Researcher: The target is a zinc finger DksA/TraR C4-type domain-containing protein from Rheinheimera: MSITPQIVAKQRLVAELSELEQQIKAELRSEQHQLGTELLMVLEQHLVSFWPDLTKGRLYWPLQKSMSRLEAVLAALSQLDLNMYGICADCEKNIEPERLLHDPATQRCSRCQSLFK

The starting nanobody, numbered sequentially along its chain, is: QVQLVESGGGLVQPGGSLRLSCAASGFTLSHYLTAWFRQAPGKEREGVSWLFKKSGRTTYVDSVKDRFTISRHNANNTVYLQMNMLKPEDTAIYYCAAAEGRSRLSLPPSYLYWGQGTQVTVSS

The two are predicted to dock like this:
């Protein structure tokens, strides 16, 4: 029996999404100041898929890496649902399978990734 | 001035067809991912079809697959939605939208430009 690569990628992405949600909440609680508490209250009232938009303009928060990763994971999940998974964001050619096996949230092929820093 | 203008909506009987147009001015549509969204009364705006900027790939939500076709005419800077076999549940305001990226493409915040919408009503 074999599981298709897209099913495995979706399972990994769903698992990471859950971990990121908990990690972001924990990071906001550990800040122990009014801005972190207020942001956490806002986030808990919205679906996790909207969190990157709700934090836009607050890039100086310690959440920057976590939110950037969240956005990549959410993008990949959306692409799986829409049958657009594995297509390079820049050139629209297929992303190398080994890159997707390494990181299922990969958004660019190796060539386009090397052109951006 | 950057603008997207939809047209072609109207009242149609179940099983009928409509062709929506979305004309862009102030920018080149083929440099963007283009999409059609719709919003039924009391519901959230939802994406229904997408057209990739370079490859010309298309995708559709299951509920409209094989009935709707998205296409683009570069010469007149216009994207179209051909809607066949229309059903009452297709009744909605239809919006075209353009995005630079490919992040969360089913979500409205991912889109940079929006039209004002055109009403499609399917009723017997």
């Amino acid at each position: 029996m074999s599981i298709t690569p897209q099913i495995v990628a979706k399972q990994r992405l769903v698992a990471e999404l859950s971990e990121l949600e908990q990690q972001i909440k924990a990071e906001l609680r550990s800040e122990q100041h009014q801005l972190g508490t207020e942001l956490l209250m806002v986030l808990e009232q919205h679906l996790v898929s909207f969190w990157p938009d709700l934090t836009k303009g607050r890039l100086y928060w310690p959440l920057q890496k976590s939110m950037s990763r969240l956005e990549a994971v959410l993008a990949a999940l959306s692409q799986l649902d829409l049958n657009m998974y594995g297509i390079c964001a820049d050139c629209e050619k297929n992303i190398e399978p080994e890159r997707l096996l390494h990181d299922p949230a990969t958004q660019r092929c190796s060539r386009c990734q090397s052109l951006f820093k | 001035q950057v603008q997207l203008v939809e047209s072609g909506g109207g009242l149609v009987q179940p099983g009928g067809s409509l062709r929506l147009s979305c004309a862009a001015s102030g920018f080149t549509l083929s440099h963007y991912l283009t999409a059609w969204f719709r919003q039924a009364p009391g519901k959230e705006r939802e994406g229904v079809s997408w057209l990739f900027k370079k490859s010309g790939r298309t995708t559709y939500v299951d509920s409209v697959k094989d009935r709707f076709t998205i296409s683009r005419h570069n010469a007149n800077n216009t994207v179209y939605l051909q809607m066949n076999m229309l059903k009452p549940e297709d009744t909605a305001i239809y919006y075209c939208a353009a995005a630079e990226g490919r992040s969360r493409l089913s979500l409205p915040p991912s889109y940079l430009y929006w039209g004002q919408g055109t009403q499609v009503t399917v009723s017997s």

Modeller: The structures and binding effects described here, however plausible, are computed and not measured.

Researcher: Is binding up, down or flat after S103G?

Modeller: Flat, by prediction, so the parent sequence stays. Ser103, in the binder's CDR3 loop, hydrogen-bonds to target Glu71, whereas glycine only grazes the target. Binder Leu105 also loses contact with target Ser78 and Met84. The serine's bond appears dispensable.

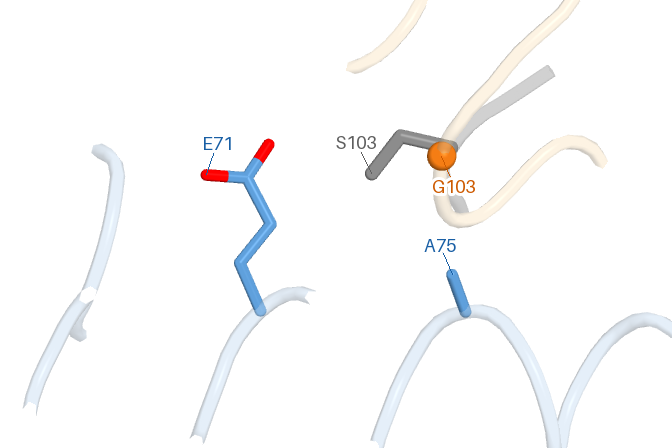
S103G beside target Glu71 and Ala75, with the old side chain in gray, the new in orange and target residues in blue. Each close-up shows one of several predicted models, with close polar atoms joined by dashes; some don't hold up in repeat predictions, and the text doesn't count them.

Researcher: Can you tell me whether R104G makes this a weaker binder?

Modeller: Yes, it is predicted to be weaker, and is dropped. CDR3's Arg104 forms salt bridges with target Asp53 and Glu71, hydrogen-bonds to the backbone of Ser49 and lies against Leu74. Glycine has neither the reach nor the charge for this acidic patch, and a new bond from binder Ser106 to target Ser78 apparently cannot compensate.

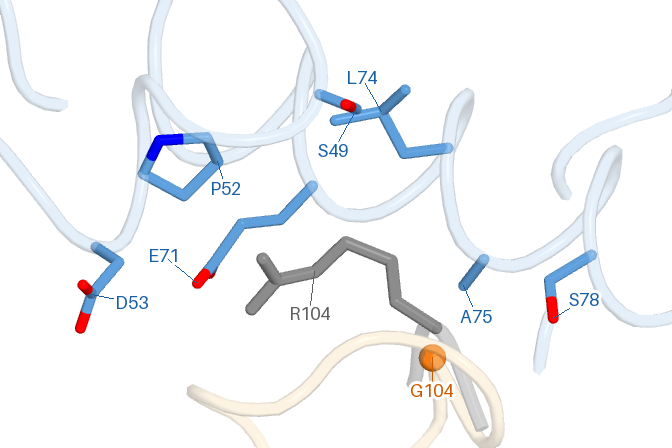
R104G among target Ser49, Asp53, Glu71 and Leu74.

Researcher: What happens to binding with S103V?

Modeller: It is predicted to improve, and this candidate becomes the parent sequence. Valine gives up the bond to target Glu71 and only brushes Ala75, Ser78 and Gln79, so its own contacts explain little. Elsewhere, binder Lys53 gains contact with target Ala89 and Asp90, and binder Leu105 settles against target Ser78, while binder Arg102 leaves Ala89. The branched valine may favor a better loop shape.

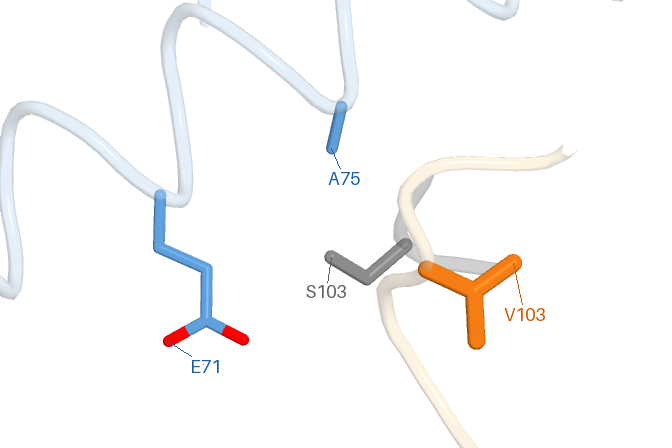
S103V beside target Glu71 and Ala75.

Researcher: Is the L105I candidate a stronger binder than the parent sequence?

Modeller: No, it is modelled as weaker, so leucine stays. Leu105 in CDR3 nestles against target Ser78, Gln79, Leu82 and Met84, with its backbone bonded to Ser78. Isoleucine keeps only Leu82. The two are similarly hydrophobic, which suggests that shape matters here.

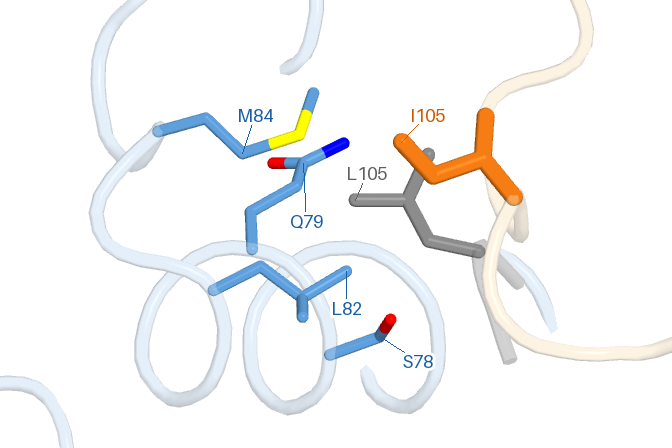
L105I with target Ser78, Gln79, Leu82 and Met84.

Researcher: What verdict would you give K53R+G101N?

Modeller: Neutral; predicted binding is flat, and neither edit is kept. In CDR2, Arg53 preserves the lysine's hydrogen bonds to target Ala89 and Glu92, and bonds to the backbone of Asp90 instead of resting against that residue. In CDR3, Gly101 skims target Ala89, while asparagine finds no lasting partner.

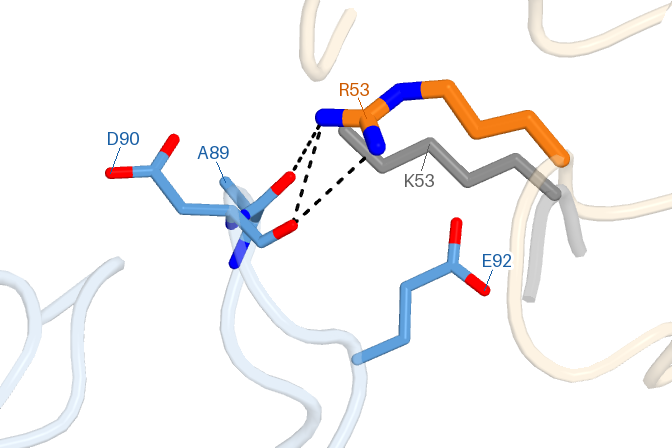
K53R with target Ala89, Asp90 and Glu92.

Researcher: With Val103 now in the binder, does R104G weaken the interaction?

Modeller: Yes, the computed interaction weakens, and arginine stays. The salt bridges to target Asp53 and Glu71 vanish again, along with contacts to Ser49, Pro52 and Leu74. The long cationic side chain seems to matter with either serine or valine next door.

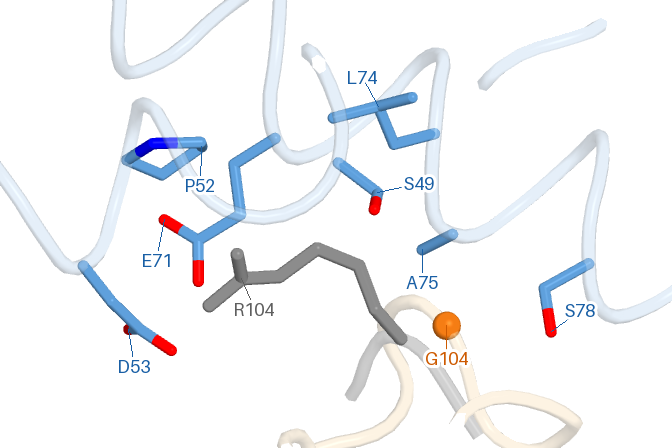
R104G among target Ser49, Pro52, Asp53, Glu71 and Leu74.

Researcher: Up, down or flat after L33D?

Modeller: Down in the prediction, so it is discarded. Leu33 in CDR1 lightly touches target Met84, whereas aspartate puts a negative charge near target Glu92. Binder Phe52 also loses its hold on target Ile87 and Glu92. Repulsion plausibly disturbs the area that CDR2 grips.

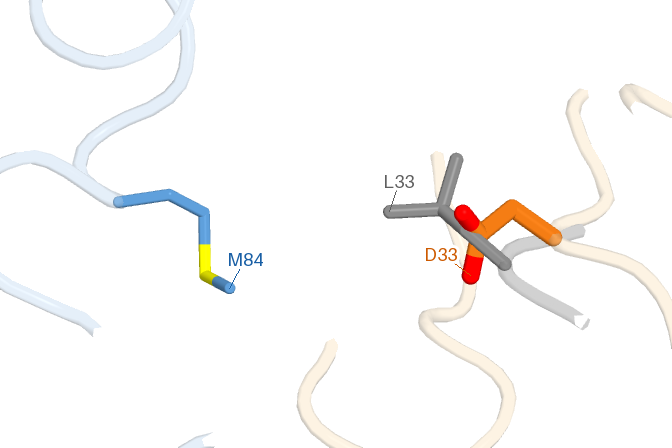
L33D beside target Met84.

Researcher: I wonder whether V103S+L105S makes a weaker binder.

Modeller: Yes, it is expected to be weaker, and the parent sequence stands. Binder position 103 touches the target only faintly either way. Ser105 keeps the backbone bond to target Ser78 and contact with Met84, but loses the leucine's fit against Ser78, Gln79 and Leu82. That lost nonpolar surface may hurt, though the pair also undoes the helpful S103V.

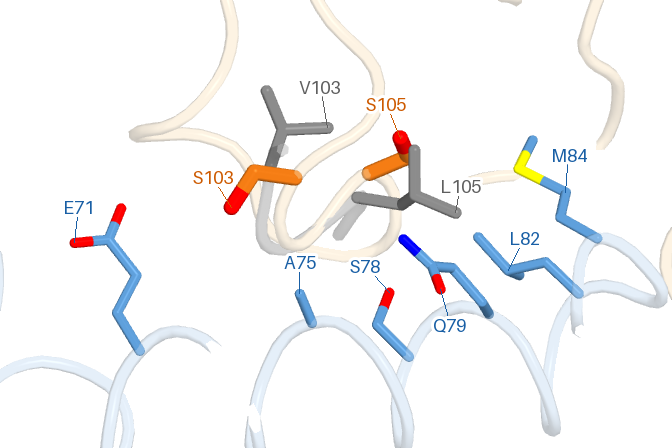
V103S+L105S with target Glu71, Ala75, Ser78, Gln79, Leu82 and Met84.

Researcher: What happens when the binder carries R104K+S106G?

Modeller: Predicted binding stays level, so the pair is not adopted. Lys104 retains the salt bridges to target Asp53 and Glu71 and the contact with Leu74, though not those with Ser49 and Pro52. Binder position 106 stays peripheral. Set beside the glycine candidates, this suggests that a positive charge on a long side chain is the main need at 104.

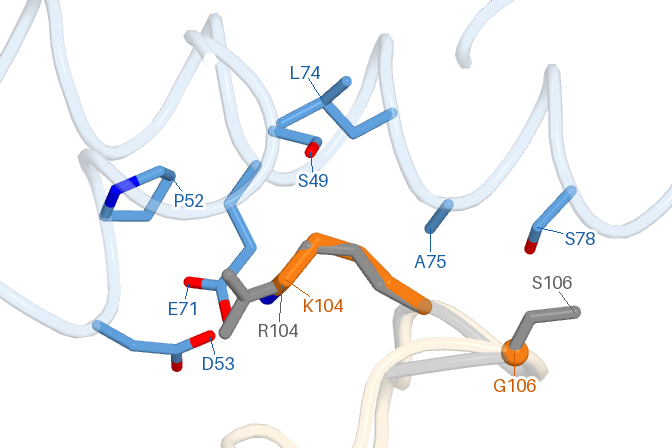
R104K+S106G with target Asp53, Glu71, Leu74 and Ser78.

Researcher: Is R102A+L107H stronger than the parent sequence?

Modeller: Yes, it is predicted to be stronger, and both CDR3 edits carry forward. Arg102 leans on target Gln107 but sits near the like-charged Arg108; alanine makes no stable contact. Leu107 rests on target Ser49 and Phe50, while histidine lies against Phe50 and Asp53 and hydrogen-bonds to the latter. Binder Val103 also gains a backbone bond to target Gln79. Relief of repulsion, the new bonds or both could be responsible.

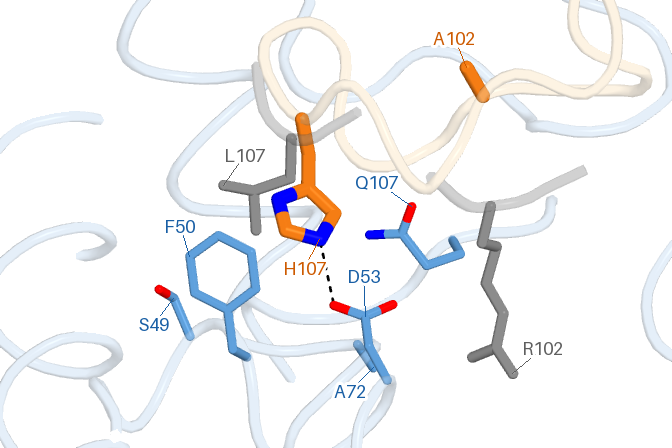
R102A+L107H with target Ser49, Phe50, Asp53 and Gln107.

Researcher: What is your verdict on S55T+L105R?

Modeller: Unfavorable; modelled binding goes down, and neither is kept. In CDR2, Thr55 preserves the serine's hydrogen bonds to target Glu92 and adds some packing there. Arg105 holds on to target Ser78 and Met84 but loses Leu82. A charge on that hydrophobic patch is the likelier culprit, although the edits are not separated.

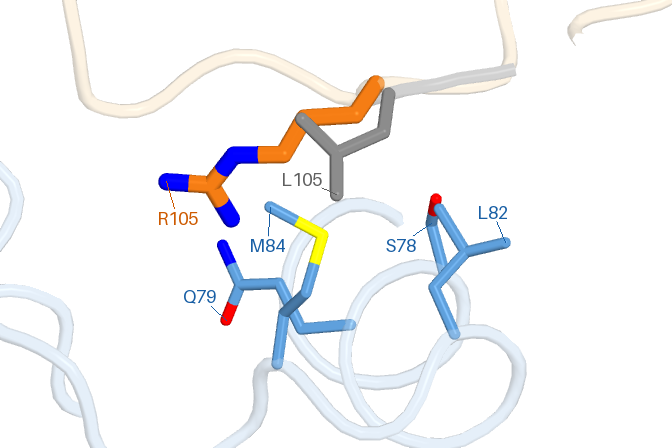
L105R with target Ser78, Gln79, Leu82 and Met84.

Researcher: Does W50L+L105H weaken the interaction?

Modeller: Yes, according to the prediction, so the parent sequence is unchanged. CDR2's Trp50 and CDR3's Leu105 both press on target Leu82. Their replacements each meet only Met84, and the backbone bond to target Ser78 goes too. Uncovering Leu82 may be the cost, through either edit or both.

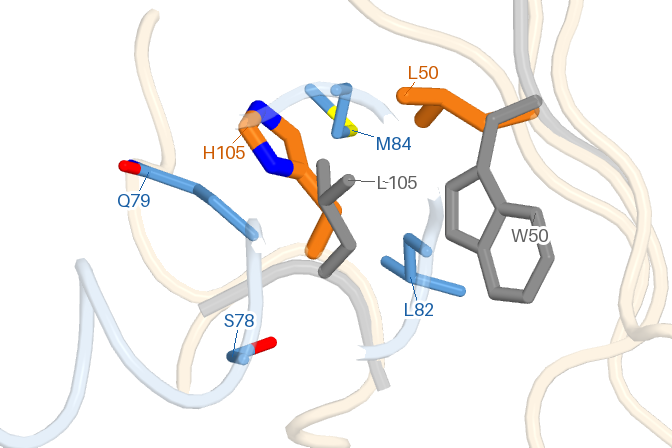
W50L+L105H with target Ser78, Gln79, Leu82 and Met84.

Researcher: Is binding up, down or flat after F52Y+G101L?

Modeller: Up, as computed, making this the parent sequence. In CDR2, Tyr52 covers target Met84, Ile87 and Glu92 just as phenylalanine does. Leu101 reaches target Ala89, where the parent's glycine has no steady contact. That added hydrophobic contact is the visible difference, but tyrosine may contribute as well.

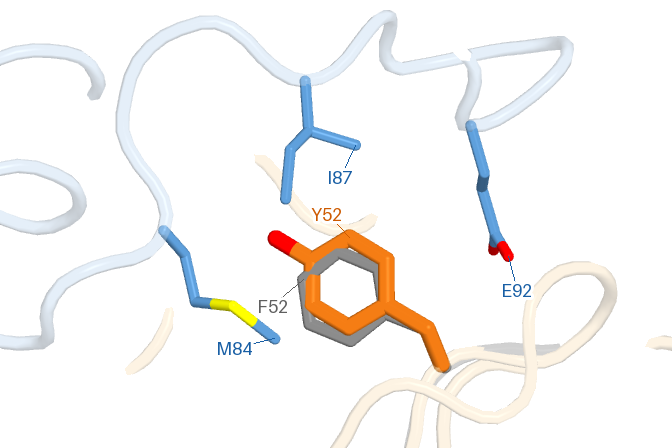
F52Y with target Met84, Ile87 and Glu92.

Researcher: Can you tell me whether Y52F+H107L makes a weaker binder?

Modeller: Yes, it is predicted to be far weaker, and is rejected. Phe52 loses target Ile87, while Leu107 gives up Phe50 and Asp53, hydrogen bond included, and merely grazes Ser49. The bonds to target Ser78 and Gln79 also pass from binder Leu105 and Val103 to Ser106 and Ala102, hinting that CDR3 shifts. Neither reversal can be blamed alone.

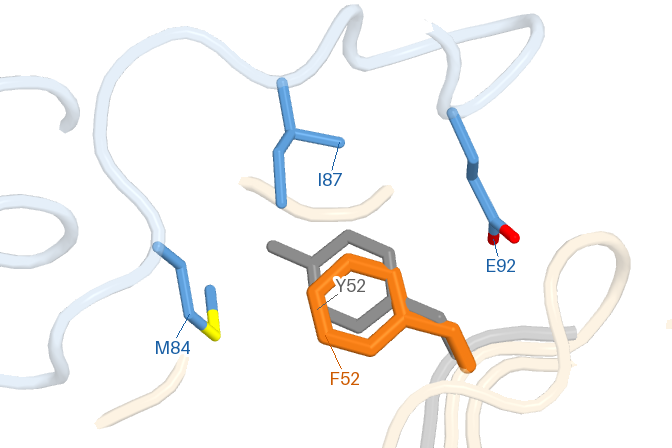
Y52F with target Met84, Ile87 and Glu92.

Researcher: What happens to binding with S106G+P109S?

Modeller: It is expected to deteriorate, so both CDR3 edits are dropped. Gly106 loses the serine's faint touch on the target. Ser109 trades proline's packing against target Phe50 and Asp53 for a hydrogen bond to Asp53, and binder His107 no longer lies against that aspartate. Since S106G also appears in a neutral pair, losing the rigid proline ring is the likelier cause, though this is not isolated.

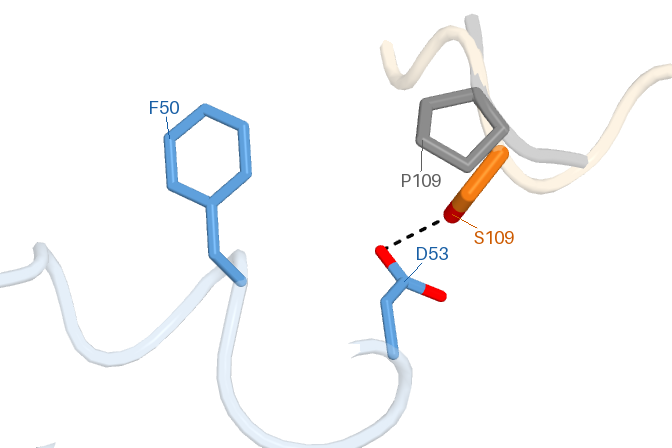
P109S beside target Phe50 and Asp53.

Researcher: Which design comes out best overall?

Modeller: The one carrying F52Y+G101L+R102A+S103V+L107H, which is predicted to bind far better than the start, with a confidently modelled interface: QVQLVESGGGLVQPGGSLRLSCAASGFTLSHYLTAWFRQAPGKEREGVSWLYKKSGRTTYVDSVKDRFTISRHNANNTVYLQMNMLKPEDTAIYYCAAAELAVRLSHPPSYLYWGQGTQVTVSS

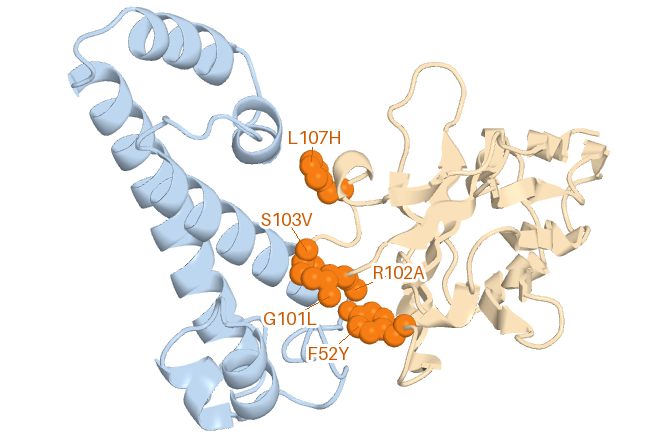
The final complex, with the target in pale blue, the binder in pale orange and side chains that differ from the start as orange spheres.

Researcher: What does this target want from a binder?

Modeller: The predictions favor hydrophobic cover over target Leu82, Met84 and Ile87, supplied by binder Trp50, Tyr52 and Leu105. Around that patch, binder residues 53 to 55 hydrogen-bond to target Glu92, and binder Thr59 to the backbone of target Leu82.

In CDR3, they favor arginine or lysine at 104 facing target Glu71, with His107 and Pro109 against target Phe50 and Asp53. Binder Val103 helps on its own, while the support for Tyr52, Leu101, Ala102, His107 and Pro109 comes from paired edits.

They argue against glycine at binder position 104, an acidic residue at 33 near target Glu92, and possibly a positive charge at 102 near target Arg108. They also discourage replacing binder Leu105: every candidate that does so has weaker predicted binding, even with isoleucine.